# Side-chain substitutions in a minibinder against chorismate mutase

The target is chorismate mutase from Gammaproteobacteria: MLKIFSTVALLLFSFNSFSAPTPAEIFSTLNLRLSYMEDVALYKANNNKAIEDIQREKLVIGKASQSAEKVGLNKQSVVGFFQTQISAAKAIQYRYRADLLSQTETEKPRDLKTVIRPALIKLGKEINAKLAQYLKDGGTFTAQDWAAFETTIDSRYLKDTDKKALFKALTQIRLK

The starting design is a 76-residue minibinder: MSLLEEKEDEILEQLESVNYEDDEEAKKIIYDLAEELAEEDNEDVDEQVAGVDFDDIKDAEDLYDWMFANFVGADY

This is the structural model for those sequences.
Amino acid sequence: MLKIFSTVALLLFSFNSFSAPTPAEIFSTLNLRLSYMEDVALYKANNNKAIEDIQREKLVIGKASQSAEKVGLNKQSVVGFFQTQISAAKAIQYRYRADLLSQTETEKPRDLKTVIRPALIKLGKEINAKLAQYLKDGGTFTAQDWAAFETTIDSRYLKDTDKKALFKALTQIRLK
Amino acid sequence: MSLLEEKEDEILEQLESVNYEDDEEAKKIIYDLAEELAEEDNEDVDEQVAGVDFDDIKDAEDLYDWMFANFVGADY
Repeated sequence: MLKIFSTVALLLFSFNSFSAPTPAEIFSTLNLRLSYMEDVALYKANNNKAIEDIQREKLVIGKASQSAEKVGLNKQSVVGFFQTQISAAKAIQYRYRADLLSQTETEKPRDLKTVIRPALIKLGKEINAKLAQYLKDGGTFTAQDWAAFETTIDSRYLKDTDKKALFKALTQIRLK
Repeated sequence: MSLLEEKEDEILEQLESVNYEDDEEAKKIIYDLAEELAEEDNEDVDEQVAGVDFDDIKDAEDLYDWMFANFVGADY
């Protein structure tokens, strides 16, 4: 009788995310970044800072477009995306602040300079990198992606009109 | 417009010679530039730098991008 000792070496590869970016990952990263806008609004309220600052917004768009170009995105094609992302961010901030008028906030926001801003920078870089790689892989955004986008962008302070504007701008992004 | 934006090319040129494997050199550059630019926000530079992961700052553009986000602000 042959004794078969099968040592099944189960190669458990930890699937690190070496796979190409997906629309779902791009949408989730964008949603995570938007989730910080309530903390930003609370910081601005506590420090008597305006939600809208047109000059600062122009600087942010300019820098974000420059960073997107460095990873291979067409600089002109991303401007609308950053504009609509800022508009969505402001909508969250204004609507959240309006809700606070009838409530007492009992929790402190996360720290702007040590937690929120570092996260916003990192997530912004991740979005640009994922977009660039997705498009380089031959990826596109079509009308079929709208349902996943609408579901994934889940802030209670964004309306479908906000999400549609942001999704449309996302579909216009091109490679250099 | 902030002084970081007005002097971007000059600042990036200064940052090209920095040793980005030396966290203390990168910190010193942050302190020197914050002081030189006379940034008017209420920032405590010490508190801001204490939270930085310098492993994420690998070149002049990474350091400039961090300074821009930190002193001009990523508020969107």

The site is mostly helical. It is rich in positively charged target residues, including Lys44, Arg56, Lys63 and Arg117, alongside nonpolar ones such as Leu59, Ile86 and Ile121. The binder meets it mainly through its fourth helix and the tail that follows.

All structures here are computed rather than measured, so every effect on binding is a prediction. Each mutant is made from the current lead, initially the starting design, and compared with it. Substitutions are always in the binder.

## 1. Glu43Asp + Asp75Glu

Does the length of these acids matter? Loop residue Glu43 has no steady contact. In the tail, Asp75 touches the target's Lys44 and Gln93 and forms a salt bridge with Arg56.

The mutant is predicted to bind about as tightly, so the lead stays. Glu75 keeps Lys44 and Arg56 and reaches the target's Lys49, but loses the backbone hydrogen bond to Gln93. Asp43 makes no steady contact. Preserving charge probably makes the pair tolerable.

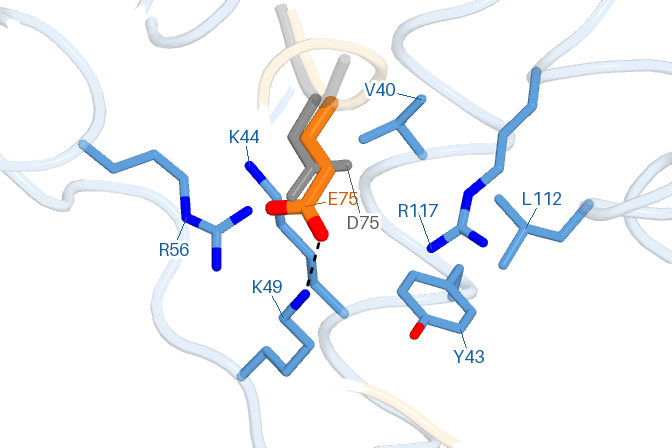
Asp75Glu near the target's Lys44, Lys49 and Arg56, with the old side chain gray, the new one orange and target residues blue. Here and below, any dashes link polar atoms that lie close in one sampled model; the description keeps to bonds found in a majority of the models.

## 2. Glu43Tyr + Tyr64Val

What happens when a loop gains an aromatic ring and helix 4 loses one? Glu43 has no regular partner, while Tyr64 rests against the target's Lys63.

This mutant is predicted to bind more weakly and is dropped. Its placement is uncertain, leaving no reliable contacts. Valine may cover the lysine's hydrocarbon stem poorly, and it is less favorable in helices.

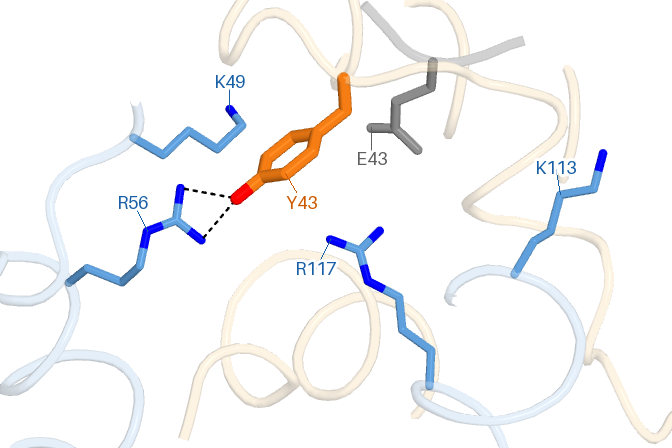
Glu43Tyr with the target's Lys49, Arg56, Lys113 and Arg117.

## 3. Tyr64Trp + Ala69Ser

How does helix 4 respond to a larger ring and an added hydroxyl? Tyr64 lies against the target's Lys63, and Ala69 against its Ile121.

Predicted binding is weaker, and the lead is unchanged. No dependable pose emerges. Serine may be too polar beside isoleucine, or tryptophan too bulky; the pair cannot separate these explanations.

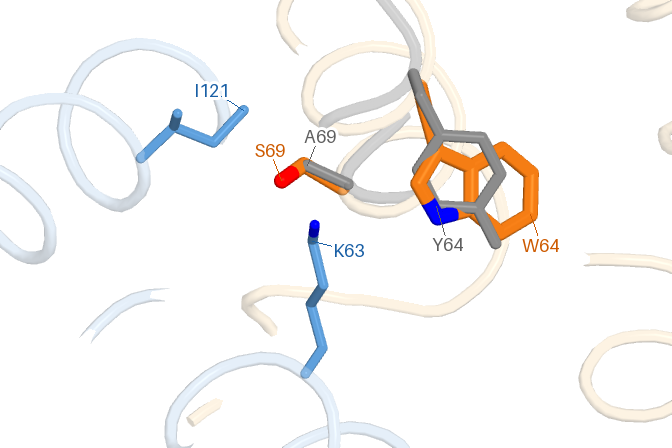
Tyr64Trp and Ala69Ser with the target's Lys63 and Ile121.

## 4. Glu43Asp + Asp65Arg

What follows from reversing a charge in helix 4? Asp65 forms a salt bridge with the target's Lys63, while Glu43 has no steady contact.

The pair is predicted to bind more weakly and is set aside. The model cannot place it reliably. Since mutant 1 tolerated Asp43, suspicion falls on Arg65, which would face a like charge.

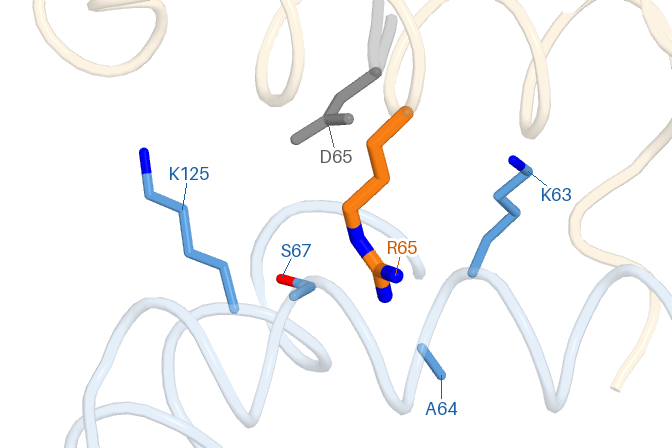
Asp65Arg with the target's Lys63, Ser67 and Lys125.

## 5. Met1Ile + Ala69Leu

What do branched nonpolar side chains do here? Met1, at the binder's beginning, touches the target's Leu59, and Ala69 touches Ile121.

Predicted binding is essentially unchanged, and the starting design remains the lead. Ile1 moves to the target's Gln55, while Leu69 only grazes Lys63, Ala64 and Ile121. The added bulk apparently finds no snug fit.

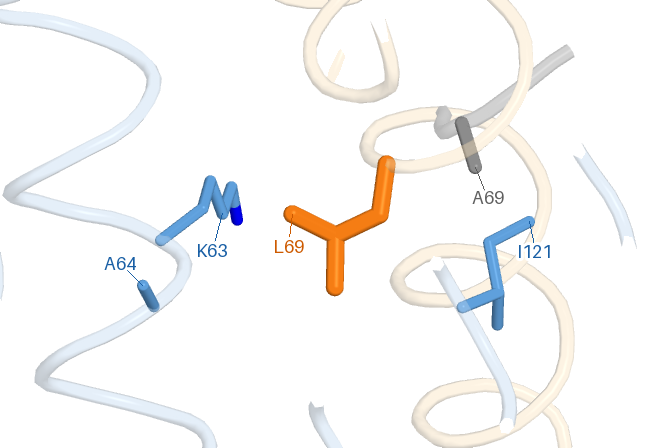
Ala69Leu with the target's Lys63, Ala64 and Ile121.

## 6. Val72Thr + Tyr76Lys

How do more polar residues fare near the binder's end? Val72's backbone hydrogen-bonds to the target's Arg56. Tyr76 hydrogen-bonds to the target's Arg33, Ile51 and Glu57 and packs against Glu57, Ile86 and Lys90.

The mutant is predicted to bind more weakly and is not kept. Its pose is unresolved. Lysine could pair with Glu57, but probably cannot replace a ring that combines broad packing with a precisely placed hydroxyl. Thr72 may also contribute.

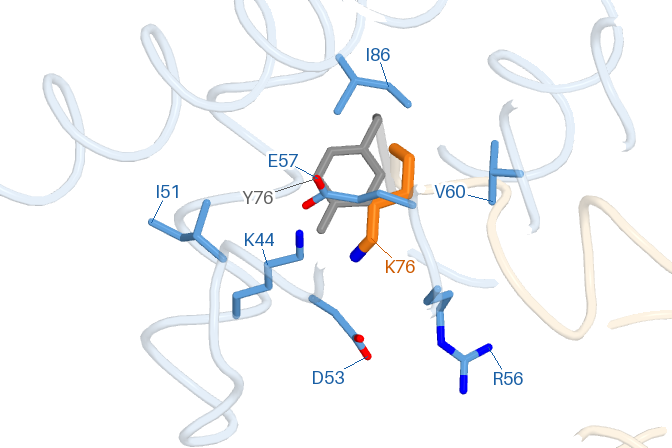
Tyr76Lys with the target's Ile51, Glu57 and Ile86.

## 7. Asp65Glu + Asn70Gln

What does an extra methylene do at each of these helix 4 positions? Asp65 pairs with the target's Lys63, and Asn70's backbone hydrogen-bonds to its Arg117.

This mutant is predicted to bind much more tightly and becomes the current lead. Glu65 trades the salt bridge for a hydrogen bond to the target's Ser67. Gln70 keeps Arg117 and also reaches the backbone of the target's Lys113.

Elsewhere, binder residues Glu39, Glu40 and Asp41 gain salt bridges to the target's Arg56, Lys49 and Lys113, respectively. The binder's Glu61 loses Lys70, and Asp75 loses its Arg56 bridge and Lys44 packing. Longer reach plausibly lets the binder settle differently, though neither substitution can be credited alone.

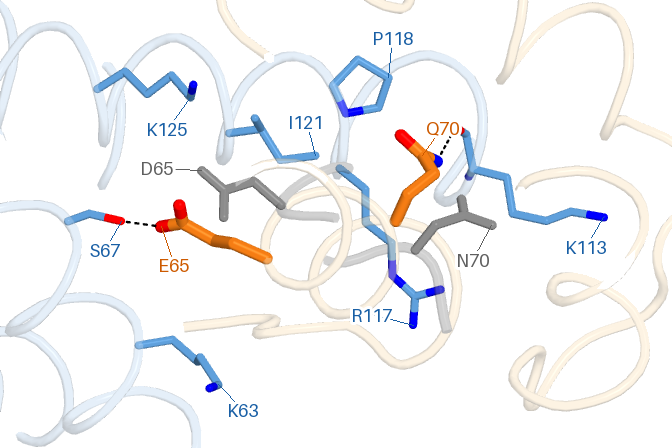
Asp65Glu and Asn70Gln with the target's Lys63, Ser67, Lys113 and Arg117.

## 8. Ala38Gly + Gln70Asn

What if position 70 returns to asparagine while a loop loses a methyl group? Gln70 bonds to the target's Lys113 and Arg117; Ala38 has no steady contact.

Predicted binding is far weaker, so mutant 7 stays the lead. Asn70 retains Arg117 but not Lys113, and the binder's Glu39 and Glu40 lose their salt bridges. The shorter amide seems unable to reach, although glycine may also loosen the acidic loop.

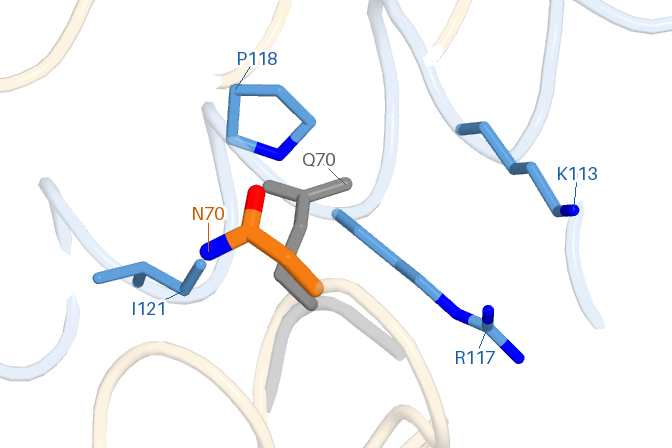
Gln70Asn with the target's Lys113 and Arg117.

## 9. Phe68His + Ala69Ile

How do a smaller, polar ring and a larger neighbor work together? In helix 4, Phe68 packs against the target's Leu59 and Val60, and Ala69 against Ile121.

The mutant is predicted to bind more tightly and takes over as lead. His68 lies against the target's Arg56 and Leu59, while Ile69 keeps Ile121. The binder's Glu5 gains a salt bridge to Arg56, Glu61 gains one to Lys63, and Glu65 packs on Lys63; Glu39 and Glu40 lose their bridges.

Histidine may suit this partly charged surface, and isoleucine may fit where leucine only brushed the target. Their separate contributions are unknown.

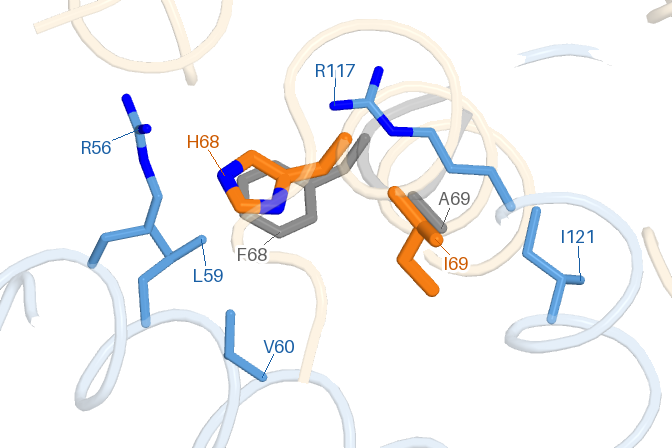
Phe68His and Ala69Ile with the target's Arg56, Leu59, Val60 and Ile121.

## 10. Ile69Phe + Tyr76Phe

What does phenylalanine offer at both positions? Ile69 touches the target's Ile121. Tyr76 packs against the target's Glu57, Ile86, Ala89 and Lys90 and hydrogen-bonds to Arg33, Glu57 and the Ile51 and Asp53 backbones.

The pair is predicted to bind more weakly, leaving mutant 9 in front. Phe69 adds contact with the target's Leu120. Phe76 preserves the packing and its backbone bond to Arg33, but loses the other hydrogen bonds. The missing hydroxyl is the likeliest cost.

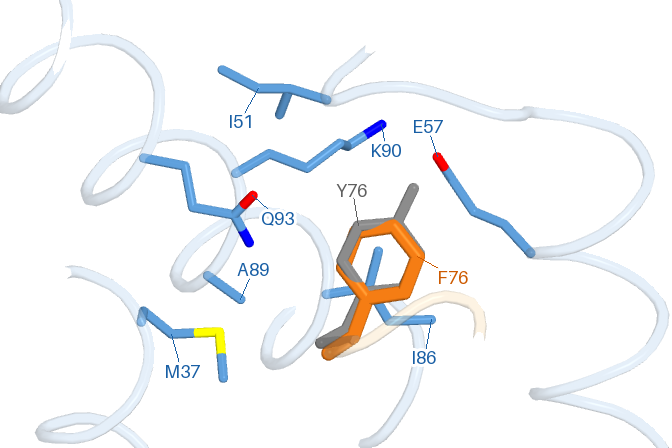
Tyr76Phe with the target's Ile51, Glu57, Ile86 and Lys90.

## 11. Glu5Gln + Ala74Tyr

What comes of neutralizing helix 1's Glu5 and enlarging the tail's Ala74? Glu5 pairs with the target's Arg56. Ala74 packs against that arginine, and its backbone hydrogen-bonds to the target's Lys44.

Much weaker binding is predicted, and the mutant is discarded. No trustworthy pose remains. Glutamine cannot form the salt bridge, and tyrosine may crowd the tail.

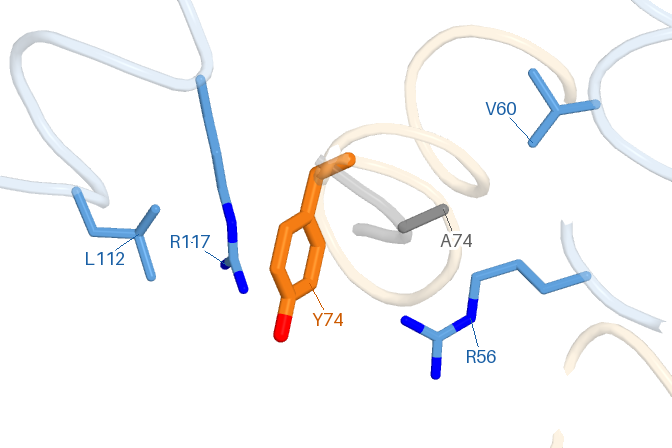
Ala74Tyr with the target's Arg56, Val60 and Arg117.

## 12. Leu12Met + Asp75Asn

Can methionine and an amide stand in here? Leu12, in helix 1, just brushes the target's Lys63. Asp75 now touches the target's Val40, bonds to Gln93 through its backbone and pairs with Arg117.

The mutant is predicted to bind far more weakly, so the lead holds. Its placement is doubtful. Because mutant 1 tolerated glutamate at 75, lost charge is a plausible cause, though Met12 could disturb the binder itself.

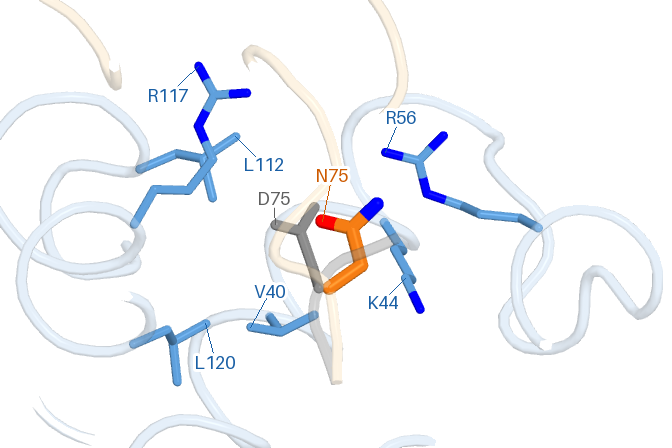
Asp75Asn with the target's Val40, Lys44 and Arg117.

## 13. Glu8Thr + Ala74Val

How do side chains that branch near the backbone fare? Glu8, in helix 1, forms a salt bridge with the target's Lys63; Ala74 touches its Lys44 and Arg56.

Predicted binding is much weaker, and neither substitution is kept. The model finds no convincing pose. Threonine removes a complementary charge, and even valine may be too large at 74.

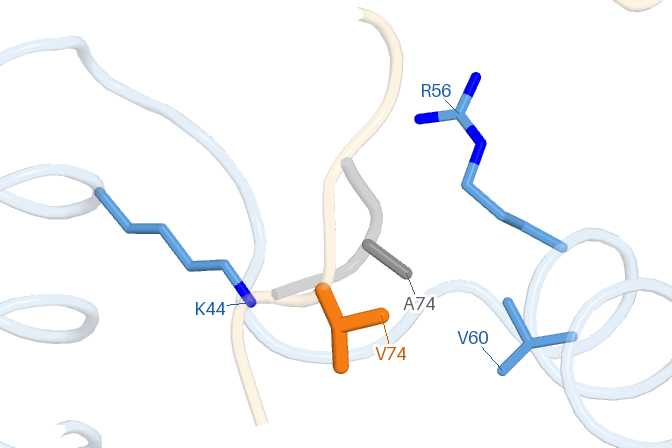
Ala74Val laid onto the earlier design's pose, with the target's Lys44, Arg56 and Val60.

## 14. Asp59Glu + Tyr76His

What happens with a longer loop acid and a smaller terminal ring? Asp59 pairs with the target's Lys70, while Tyr76 packs and hydrogen-bonds around its Glu57.

This mutant is predicted to bind far more weakly and is passed over. Its contacts cannot be read reliably. Glu59 preserves charge, so histidine is the stronger suspect: it probably cannot reach the partners of tyrosine's hydroxyl.

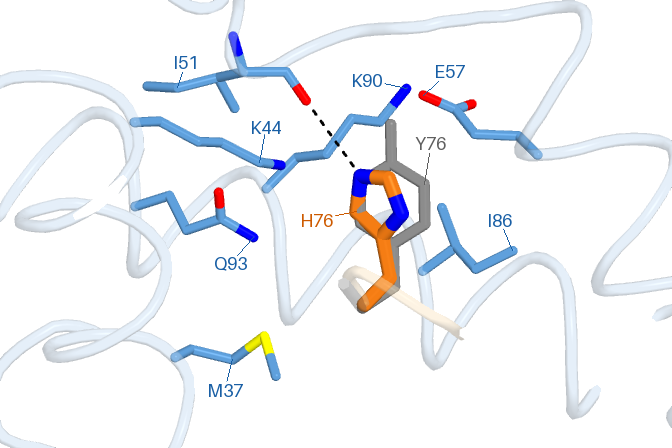
Tyr76His with the target's Ile51, Glu57, Ile86 and Lys90.

## 15. Asp59Pro + His68Lys

How do a rigid loop residue and a flexible base perform? Asp59 bridges to the target's Lys70, and His68 rests against its Arg56 and Leu59.

The prediction is much weaker binding, with no change of lead. The pose is uncertain. Proline removes the acid and constrains the loop, while lysine would likely be repelled by Arg56.

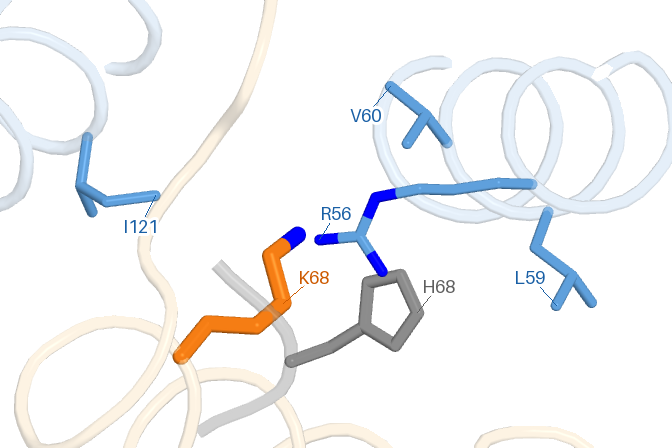
His68Lys with the target's Arg56, Leu59 and Val60.

## 16. Glu5Leu + Asp44Arg

What results from replacing acids with different neighbors? Glu5 pairs with the target's Arg56. Loop residue Asp44 packs against the target's Lys113 but sits near the like-charged Asp111.

The pair is predicted to bind far more weakly and is rejected. It has no reliable placement. Arg44 might attract Asp111, but could repel Lys113, and Leu5 gives up the salt bridge.

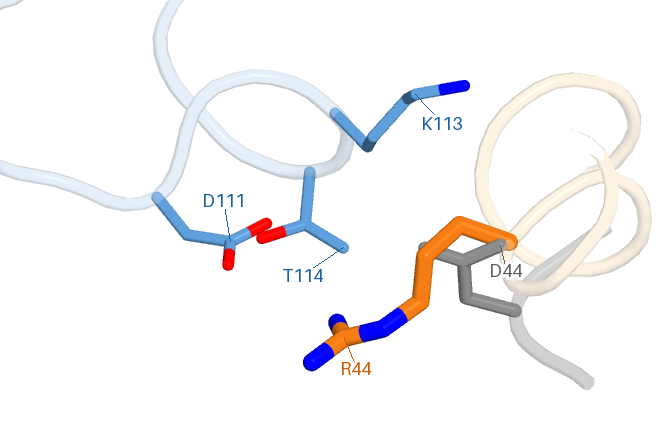
Asp44Arg with the target's Asp111, Lys113 and Thr114.

## 17. Ile69Ala + Gln70Asn

What if these neighbors return to their starting identities? Ile69 packs against the target's Ile121, and Gln70 bonds to its Lys113 and Arg117.

The mutant is predicted to bind much more weakly, and the lead stands. No pose is well supported. Reduced packing and reach probably both matter; mutant 8 also contained Asn70, but neither isolates it.

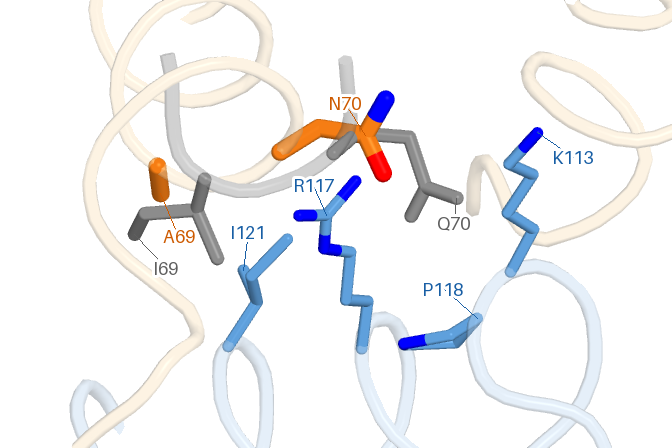
Ile69Ala and Gln70Asn with the target's Lys113, Arg117 and Ile121.

## What this target wants from a binder

Mutant 9 is the best design, carrying Asp65Glu + Phe68His + Ala69Ile + Asn70Gln. It has a confidently modeled interface and is predicted to bind much more tightly than the start.

Its sequence is: MSLLEEKEDEILEQLESVNYEDDEEAKKIIYDLAEELAEEDNEDVDEQVAGVDFDDIKDAEDLYEWMHIQFVGADY

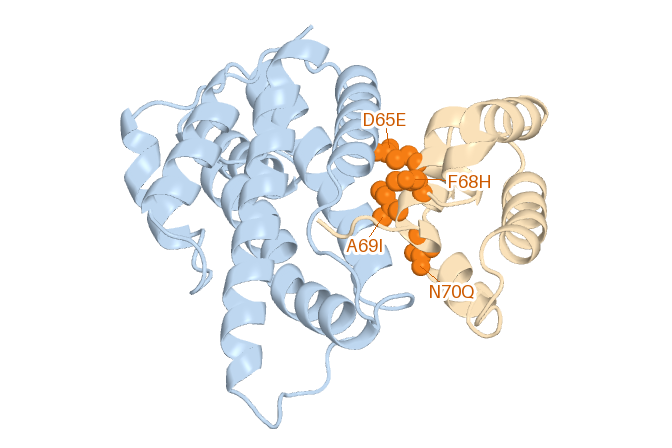
The final complex, with the target pale blue, the binder pale orange and side chains that differ from the start as orange spheres.

The predictions favor an acidic binder face. Binder residues Glu5 and Asp75 pair with the target's Arg56 and Arg117, respectively; Glu8 and Glu61 with Lys63; and Asp59 and Asp62 with Lys70.

Along the binder's fourth helix, they favor Tyr64 against the target's Lys63, Glu65 reaching Ser67, and Gln70 reaching the Lys113 backbone. His68 supplies a compact ring beside the target's Arg56 and Leu59, while Trp66 and Ile69 cover Ile121. In the tail, they favor a small Ala74 and a Tyr76 with both ring and hydroxyl.

They argue against neutralizing interface acids, adding positive charge beside the target's bases, enlarging binder position 74, shortening position 70 or replacing Tyr76. Because substitutions came in pairs, each single-position preference remains an inference.